Design review of an antibody Fv against the CS domain of rice OsI_027940

Target, the CS domain of uncharacterized protein OsI_027940 from Oryza sativa subsp. indica: SRHPEVKWAQRIDKVYITVQLADAKDAKVNLEPEGVFSFSATAGTDGNLYESKLELNDKVNVEESKISVGVRSIFCIVEKAEAKWWKKLV

Starting Fv: VH: EVQLVQSGAEVKKPGSSVKVSCKASGYTFTDHYMHWVRQAPGQGLEWIGEIYPEDGTTKYNQKFKDRATLTVDKSTSTAYMELSSLRSEDTAVYYCAREGDPITDVHFGVWGQGTLVTVSS VL: DIQMTQSPSSVSASVGDRVTITCKASQSINERLAWYQQKPGKSPKLLIYKVNNLQSGVPSRFSDSGSGTDFTLTISSLQPEDFATYFCQQDQSYPLTFGGGTKVEIK

The predicted pose of the binder on its target:
């Protein structure tokens, strides 16, 4: 499988994750309370499989997190379980 | 030319409520958190809370959680702060302030001109 | 809550002097500190954020330093337009808190 580019940003209580994959088909996004973010989809004319799995810096609040699959990217607003700055995403 | 223009000064009686408006222009209103900060005469600054205009999500200083309400009207690019059950200690200048460019830093690069709210009997 | 304590509460200085203002946090805020200038009757103006990040348009005579709990703002050569009150602010944790201010008076 291939690994799409992932960009991120944060504030005190949230993490914003952008998976840069245009025209994703059959996209599946999963977020686990222990801070595991996983993504899979097919894209491109050859139907290549793209996957990403990130063990995030800390625990998250899955119920309060939001995921949006768009034509140019997948955008996830992840609510942190504890409101504190992370030194890095993973 | 980012601007935040607030509503005019208000004189209120104890026990009443006040609603201060903050009209934003010169940027995409939904891209930046808006904060409210007050300053009593001759004193320092006190953070009231924040709102994310895109979805209306708020966080409040616990001191104000039961009395302050932050809202936005996306169609007019206007933020509002309402403070209820006013007392004389609420006499202050109330500011709206926009977060700076990166969402990874909570600092206030653009401020409204301030709205004096005077609470007197 | 993280308390921010500024000192001195006021300072009188001459044009050209080096002025140093301190800000102490009640617990570590790493480098998550901003400085504001406020002139009478005006809104605060951001000077520096996240230590060593000078806001656009702010003169280079303003600098800061610190990490953890102890921070300083320095005006290397005081100018007449620097008469103002200066505040620090932490963004390490909620609620966001400000120092009590330091008034700089020019003689």
């Amino acid at each position: 499988s291939r690994h799409p580019e992932v960009k991120w940003a944060q504030r005190i209580d949230k993490v914003y994750i952008t998976v840069q994959l245009a025209d994703a088909k059959d996209a599946k996004v999963n977020l686990e309370p222990e801070g595991v973010f996983s993504f899979s989809a097919t894209a491109g004319t050859d139907g290549n499989l793209y996957e990403s799995k990130l063990e995030l810096n800390d625990k998250v609040n899955v119920e309060e997190s939001k995921i949006s699959v768009g034509v140019r990217s997948i955008f996830c607003i992840v609510e942190k379980a504890e409101a504190k700055w992370w030194k890095k995403l993973v | 030319e980012v601007q935040l223009v607030q509503s005019g000064a208000e004189v209120k009686k104890p026990g009443s409520s006040v609603k201060v408006s903050c009209k934003a222009s010169g940027y995409t209103f939904t891209d930046h958190y808006m904060h409210w900060v007050r300053q009593a005469p001759g004193q320092g600054l006190e953070w009231i809370g924040e709102i994310y205009p895109e979805d209306g999500t708020t966080k409040y200083n616990q001191k104000f959680k039961d009395r302050a309400t932050l809202t936005v009207d996306k169609s007019t690019s206007t933020a509002y702060m309402e403070l209820s059950s006013l007392r004389s200690e609420d006499t202050a200048v109330y500011y709206c302030a926009r977060e700076g460019d990166p969402i990874t830093d909570v600092h206030f690069g653009v401020w409204g001109q301030g709205t004096l709210v005077t609470v007197s009997s | 809550d993280i308390q921010m304590t500024q000192s001195p509460s006021s300072v009188s200085a001459s044009v050209g002097d080096r002025v140093t203002i301190t800000c102490k946090a009640s617990q570590s805020i790493n480098e998550r500190l901003a400085w504001y200038q406020q002139k009478p009757g005006k809104s605060p103006k951001l000077l520096i954020y996240k230590v060593n990040n000078l806001q656009s348009g702010v003169p280079s005579r303003f600098s800061d330093s610190g990490s953890g709990t102890d921070f300083t703002l320095t005006i290397s050569s005081l100018q007449p337009e620097d008469f103002a009150t200066y505040f620090c602010q932490q963004d390490q944790s909620y609620p966001l808190t400000f120092g009590g201010g330091t008034k700089v008076e020019i003689k």

The site combined target strand residues, including Gln10, Arg11, Lys14 and Tyr16, with loop residues such as Ile12, Asp13 and Trp85. At the start, the heavy chain surrounded Arg11 and the light chain mainly faced Trp85. Numbering is sequential along each chain rather than by an antibody scheme, and residues without a heavy-chain or light-chain label belong to the target. All structures and changes in binding described here were computed, not measured.

1. The first round paired heavy-chain V106N with light-chain Y94K. The valine had packed against target Ile12 and Trp85, the tyrosine against Ile12 and Asp13. Predicted affinity for the target worsened against the starting design. No reliable pose emerged; putting polar groups around Ile12 may have been costly, but neither edit was isolated.

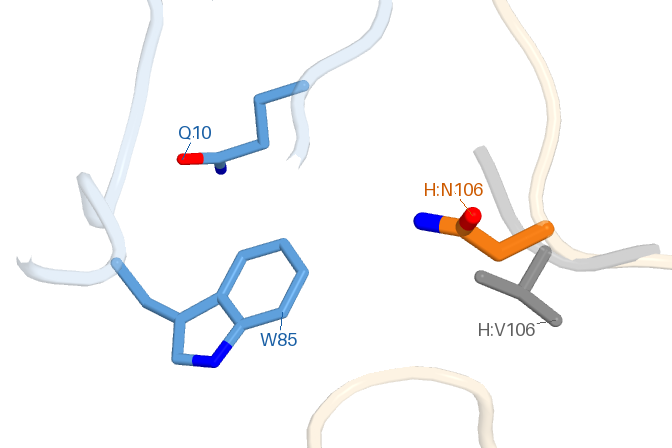
Heavy-chain V106N near target Gln10 and Trp85, with the old binder overlaid on the new pose, the old side chain gray, the new one orange and target residues blue. Each close-up shows one of several predicted models, with close polar atoms joined by dashes; some don't hold up in repeat predictions, and the text doesn't count them.

2. Heavy-chain T104Y replaced a CDR-H3 threonine that lay against Ala9 and Gln10 and shared a backbone hydrogen bond with Gln10. The effect on predicted binding was negative. The complex could not be modelled confidently, so contacts offered no explanation.

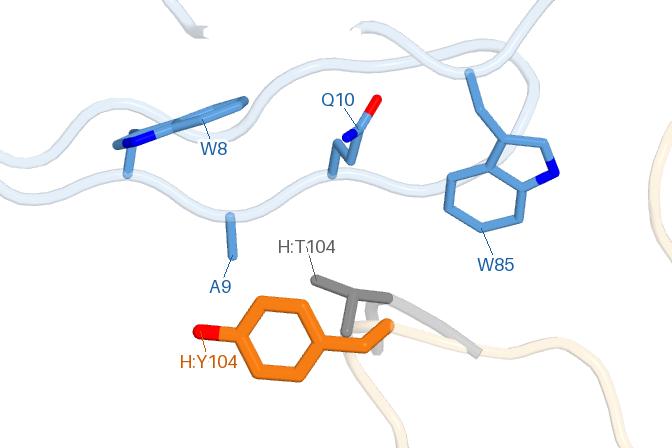
Heavy-chain T104Y beside target Trp8, Ala9, Gln10 and Trp85.

3. Heavy-chain E50Y removed a CDR-H2 glutamate that formed a salt bridge with Arg11 while sitting near the like-charged Asp13. Relative to the incumbent, it weakened the modelled association. The new pose was uncertain, but losing the bridge plausibly outweighed any relief from repulsion.

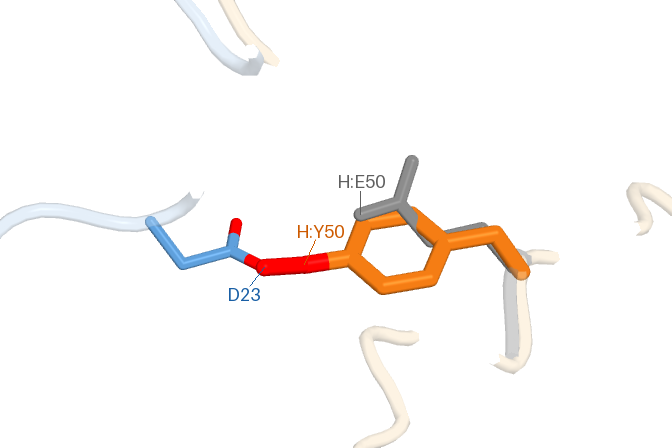
Heavy-chain E50Y with target Asp23, the old binder overlaid on the new pose.

4. Heavy-chain I103D and light-chain R32N replaced side chains resting on Tyr16 and Trp85, respectively. The change slightly hurt predicted binding. No dependable pose resulted. Short polar residues may have covered those aromatic rings less well, though the small loss could not be assigned to either edit.

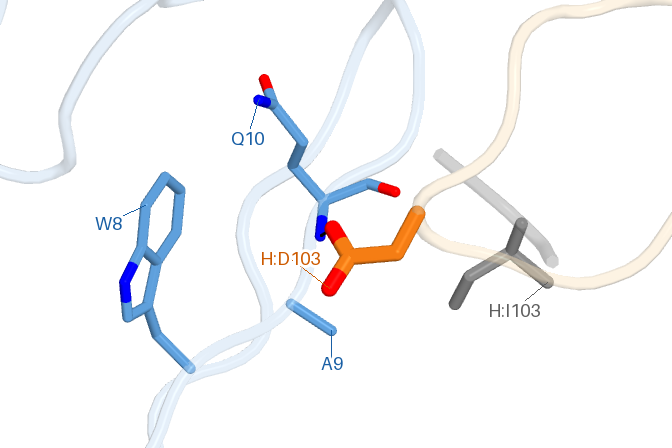
Heavy-chain I103D in overlay, with target Trp8, Ala9 and Gln10.

5. Heavy-chain T57S, at a CDR-H2 position that grazed Lys14, accompanied a repeat of heavy-chain T104Y, where threonine met Ala9 and Gln10. Predicted affinity was roughly maintained, and the incumbent stayed. Comparison with round 2 suggested that serine offset the tyrosine's cost, but there was no trustworthy pose to show how.

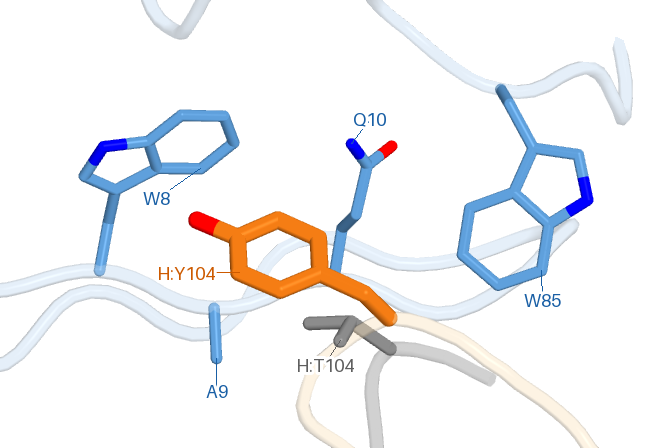
Heavy-chain T104Y with target Trp8, Ala9, Gln10 and Trp85.

6. Heavy-chain E99Q and T104M altered two CDR-H3 residues, the glutamate bridging to Arg11 and the threonine on Ala9 and Gln10. The effect on computed binding was positive, and both were carried forward. Glutamine hydrogen-bonded to Arg11, while methionine kept the threonine's packing without its backbone bond. Heavy-chain Ile103 gained packing and a backbone hydrogen bond with Arg11, and heavy-chain Asp55 lost its bridge to Lys66. A closer fit around Arg11 may have repaid the lost charge pairs, but neither edit could be credited alone.

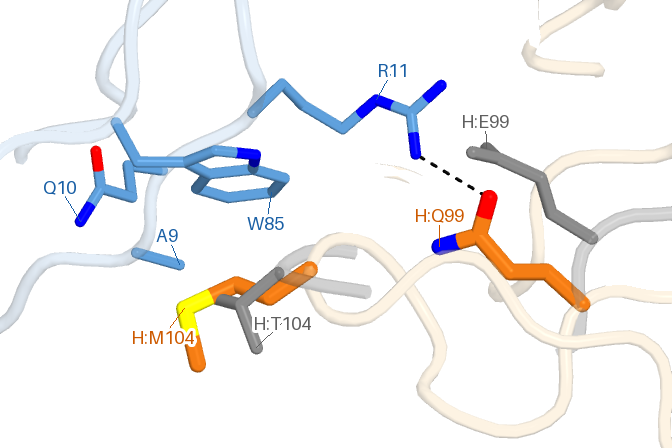
Heavy-chain T104M and E99Q with target Ala9, Gln10, Arg11 and Trp85.

7. Heavy-chain T57E put an acid where threonine had only brushed Lys14. Relative to the incumbent, it weakened the predicted association. The glutamate bridged to Lys14 but also approached Glu79, and heavy-chain Glu50 again lay near Asp13. On this patch of mixed charge, repulsion probably outweighed the new attraction.

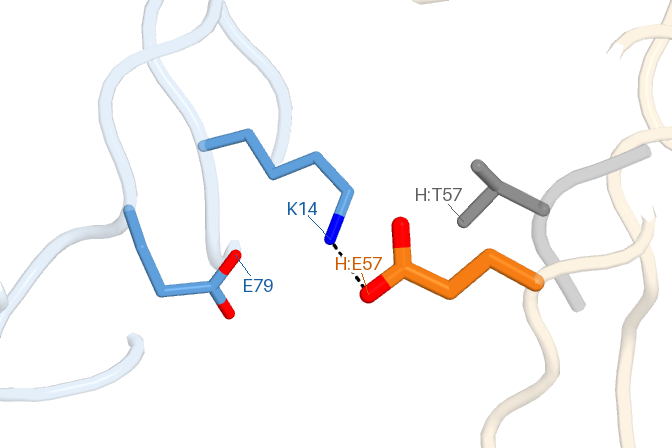
Heavy-chain T57E with target Lys14 and Glu79.

8. Light-chain Y94K and L96Q changed CDR-L3, where tyrosine had covered Ile12 and Asp13 and leucine had just reached Ile12. The change hurt modelled binding severely. No pose was convincing. As in round 1, a plausible cause was the loss of nonpolar surface facing Ile12.

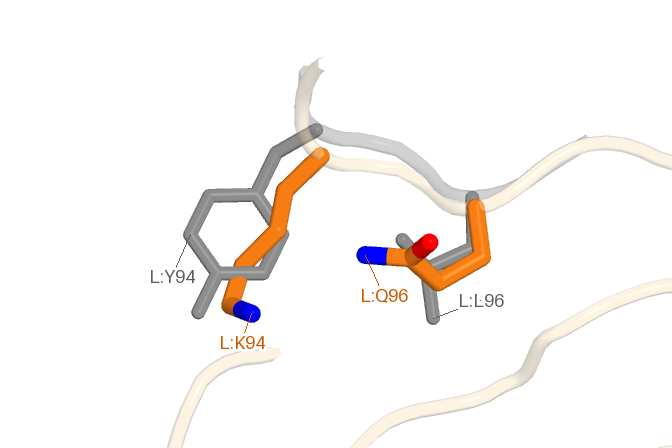
Light-chain Y94K and L96Q in overlay, with no target residue close enough to draw.

9. Light-chain Y94L exchanged that same tyrosine on Ile12 and Asp13 for a smaller hydrophobic residue. Predicted affinity improved, and the edit joined the incumbent. Leucine packed against Ile12 and Ala83 and made a backbone-to-backbone hydrogen bond with Ala83. Heavy-chain Lys59 gained a bridge to Glu79, though it also neared Lys14, and heavy-chain Met104 left Ala9 and Gln10. The compact side chain probably let CDR-L3 approach Ala83 while still covering Ile12.

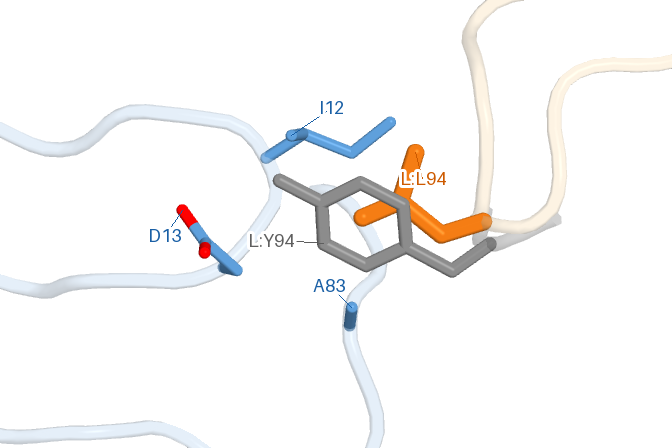
Light-chain Y94L in overlay, with target Ile12, Asp13 and Ala83.

10. Light-chain R32N, now alone, shortened the CDR-L1 arginine lying against Trp85. The effect on predicted binding was strongly negative. Asparagine scarcely reached the ring, and heavy-chain Lys59 lost its bridge to Asp13. Arginine's length and flat cationic tip likely suited the indole, although the same edit had cost little when paired in round 4, on an earlier design.

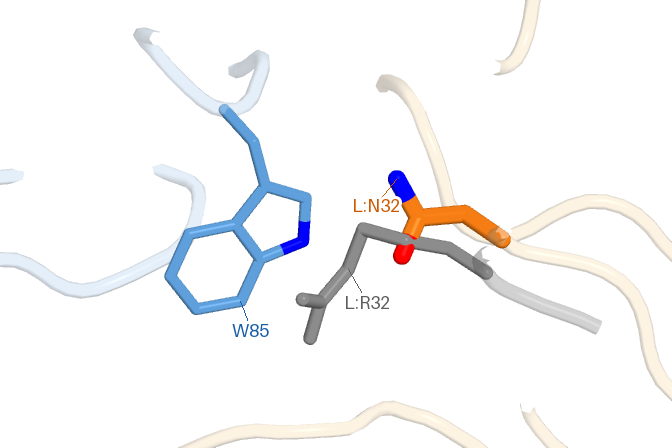
Light-chain R32N beside target Trp85.

11. Light-chain L94W enlarged the leucine that touched Ile12 and Ala83. Relative to the incumbent, it greatly weakened the computed association. Tryptophan contacted Arg11, Ile12 and Trp85, but the pose shifted, giving up the Ala83 backbone bond and the bridge from heavy-chain Lys59 to Glu79. The ring appeared too bulky for the arrangement leucine allowed.

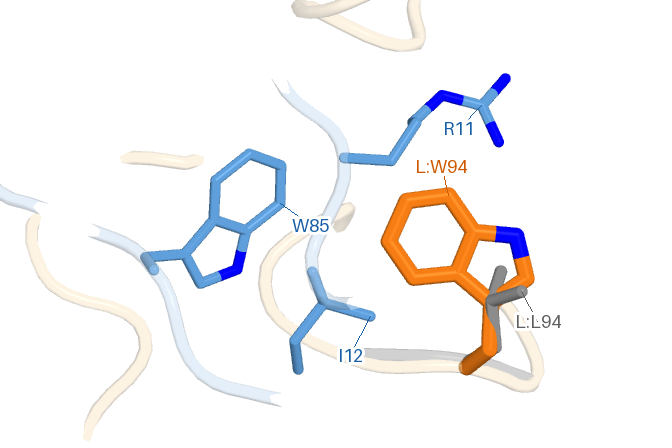
Light-chain L94W in overlay, with target Arg11, Ile12 and Trp85.

12. Heavy-chain Q99D and light-chain Q92M replaced glutamines hydrogen-bonded to Arg11 and the Trp85 backbone, respectively. The change hurt predicted binding. Aspartate formed a salt bridge with Arg11, and methionine kept only the backbone-to-backbone bond. Heavy-chain Ile103 lost its hold on Arg11 and heavy-chain Met104 came off Trp85, which may have cost more than the bridge supplied.

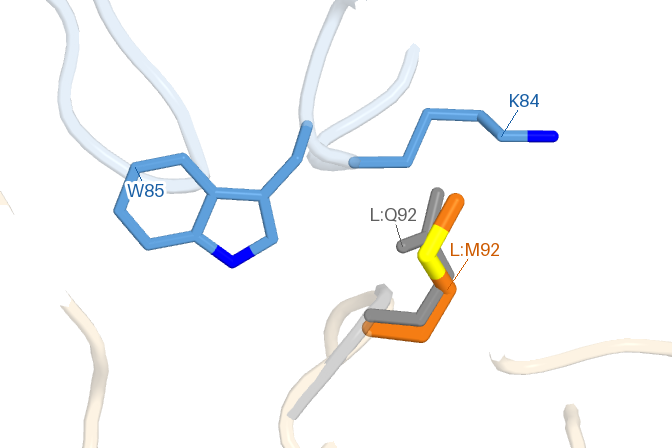
Light-chain Q92M with target Lys84 and Trp85.

13. Heavy-chain Y33E replaced the CDR-H1 tyrosine packed against Arg11. Predicted affinity worsened sharply. The new glutamate bridged to Arg11, but heavy-chain Glu50 lost its own bridge there and heavy-chain Lys59 lost Asp13. The added acid seemed to displace an existing partner while sacrificing aromatic packing.

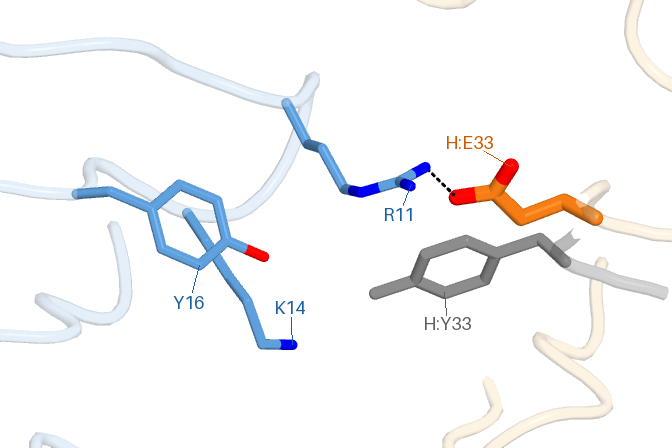
Heavy-chain Y33E with target Arg11, Lys14 and Tyr16.

14. Heavy-chain H32N changed a CDR-H1 histidine with no consistent target contact. The effect on modelled binding was about neutral, and the edit was not kept. Asparagine also made no lasting contact, which probably explained the tolerance; hydrogen bonds gained elsewhere, to Arg11 and Trp85, brought no clear benefit.

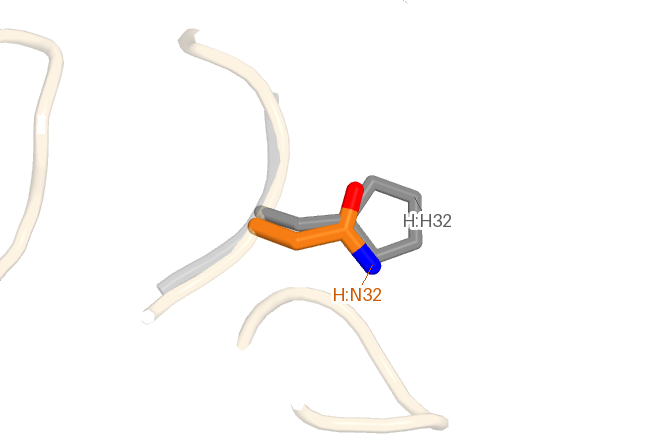
Heavy-chain H32N, with no target residue near enough to draw.

15. Light-chain N30W and Q92M replaced an asparagine skimming Lys87 and the glutamine bonded to the Trp85 backbone. Relative to the incumbent, the pair left the predicted association essentially unaltered and was not retained. Tryptophan spread over Trp85, Trp86 and Lys87, while methionine packed against Trp85 and kept the backbone-to-backbone bond. The added packing may only have balanced the loss of glutamine's side-chain hydrogen bond.

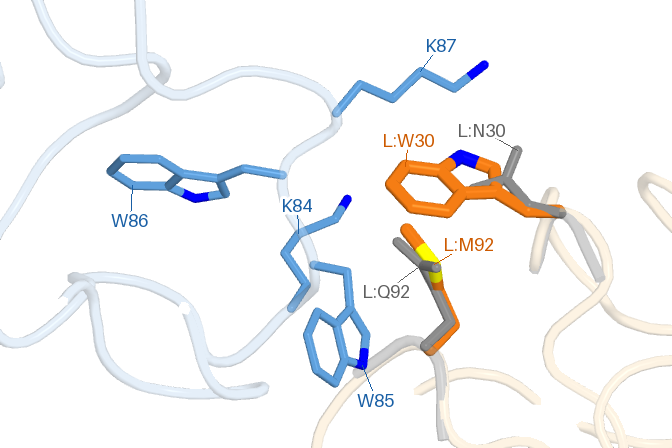
Light-chain Q92M and N30W with target Lys84, Trp85, Trp86 and Lys87.

16. Light-chain Q92Y replaced that same CDR-L3 glutamine, which bonded to the Trp85 backbone through both main chain and side chain. The change helped predicted binding and was carried forward. Tyrosine preserved the main-chain bond and lay against Lys84 and Trp85, while light-chain Asp91 regained a backbone hydrogen bond to Trp85. The broad ring probably suited both the lysine's aliphatic stem and the indole.

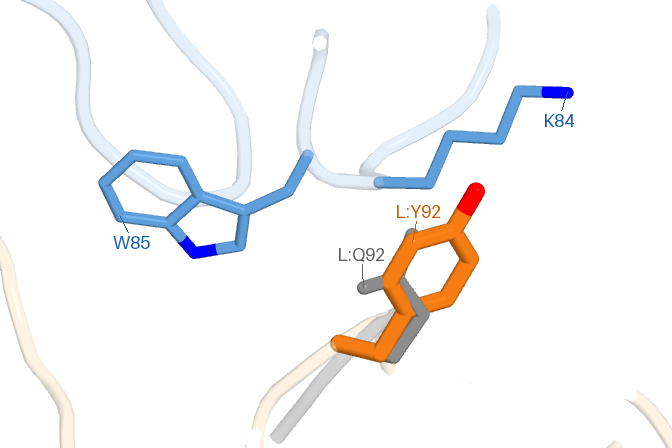
Light-chain Q92Y with target Lys84 and Trp85.

17. Heavy-chain E50W and light-chain D91V removed two acids, the first bridged to Arg11 near Asp13, the second joined to Trp85 by a backbone hydrogen bond. Computed affinity worsened greatly. Tryptophan rested on Ile12 and Asp13, and valine kept the backbone bond. Arg11 lost both the bridge and its bond from heavy-chain Gln99, and Asp13 lost heavy-chain Lys59. Damage to this polar network was the likely cause, consistent with round 3, though valine may have contributed.

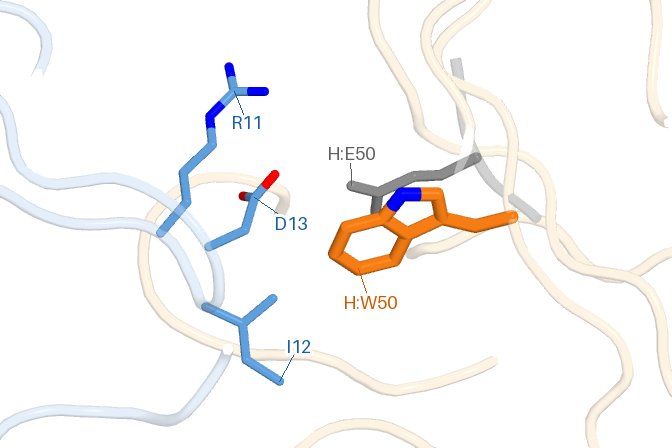
Heavy-chain E50W with target Arg11, Ile12 and Asp13.

18. Heavy-chain V106I enlarged a valine by then in marginal contact with Arg11, and light-chain Y92H replaced the tyrosine on Lys84 and Trp85. The effect on predicted binding was strongly negative. Isoleucine pressed against Arg11, while histidine held Trp85 but not Lys84. That loss and the broken bridge from heavy-chain Lys59 to Asp13 may both have mattered; neither edit was tested alone.

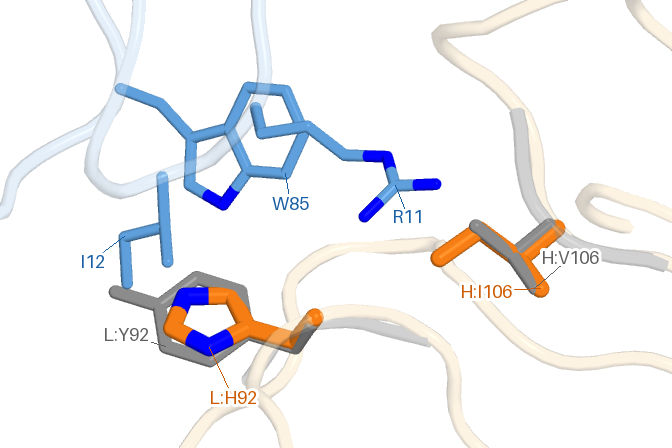
Light-chain Y92H and heavy-chain V106I in overlay, with target Arg11, Ile12 and Trp85.

19. Heavy-chain I103F replaced the isoleucine on Arg11 and Tyr16, while light-chain Y92H again replaced the tyrosine on Lys84 and Trp85. Relative to the incumbent, the pair weakened the modelled association. Phenylalanine touched Tyr16 and Phe75 but left Arg11, which also lost heavy-chain Tyr33 packing and the heavy-chain Gln99 bond. Histidine packed against and hydrogen-bonded to Trp85, apparently too little to offset the losses at Arg11 and Lys84.

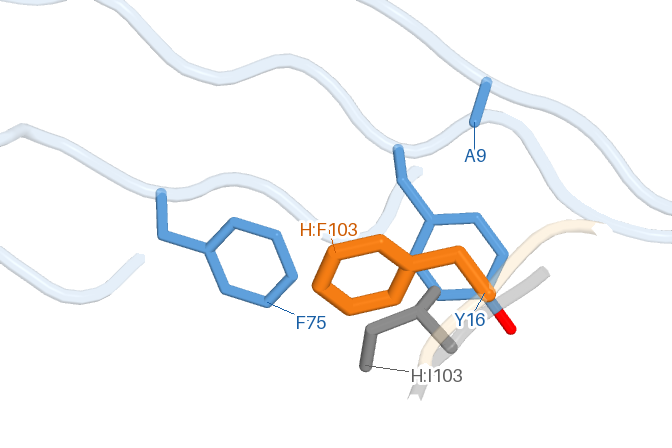
Heavy-chain I103F in overlay, with target Ala9, Tyr16 and Phe75.

The best design was the incumbent from round 16, carrying heavy-chain E99Q and T104M and light-chain Q92Y and Y94L. Its predicted binding was far better than that of the start, with moderate confidence in the modelled interface.

Final Fv: VH: EVQLVQSGAEVKKPGSSVKVSCKASGYTFTDHYMHWVRQAPGQGLEWIGEIYPEDGTTKYNQKFKDRATLTVDKSTSTAYMELSSLRSEDTAVYYCARQGDPIMDVHFGVWGQGTLVTVSS VL: DIQMTQSPSSVSASVGDRVTITCKASQSINERLAWYQQKPGKSPKLLIYKVNNLQSGVPSRFSDSGSGTDFTLTISSLQPEDFATYFCQQDYSLPLTFGGGTKVEIK

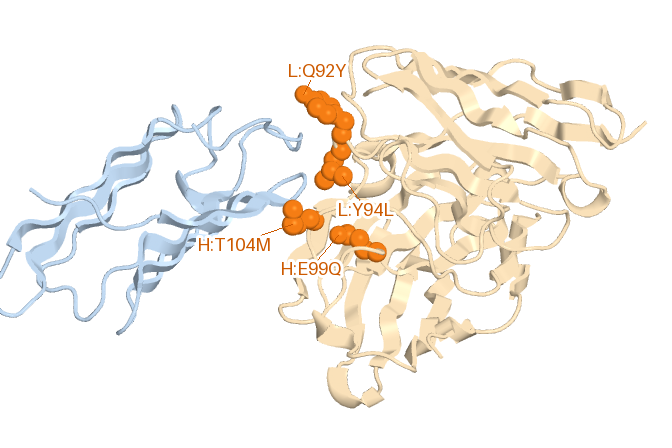
The whole final complex, with the target pale blue, the binder pale orange and side chains that differ from the start as orange spheres.

The predictions favored a binder anchored on target Arg11 and Trp85. Around Arg11, they favored an aromatic ring at heavy-chain 33, an acid at heavy-chain 50 and an aliphatic residue at heavy-chain 103 that also reached Tyr16. A neutral amide at heavy-chain 99 and methionine at heavy-chain 104 were favored as a pair. Around Trp85, the preferences were a long cationic arginine at light-chain 32 and a tyrosine at light-chain 92 that also covered Lys84. A compact hydrophobic leucine at light-chain 94 linked Ile12 to Ala83. Heavy-chain Lys59 was never edited, but its bridge to Asp13 or Glu79 disappeared in several of the largest predicted losses.

The predictions argued against extra acids at heavy-chain 33 and 57, aromatics at heavy-chain 50, a short side chain at light-chain 32 and tryptophan at light-chain 94. Lysine at light-chain 94 and histidine at light-chain 92 also fared poorly, though only ever tried alongside other edits. Overall, the predictions favored well-fitted packing that preserved the surrounding polar contacts over acids that added a salt bridge of their own.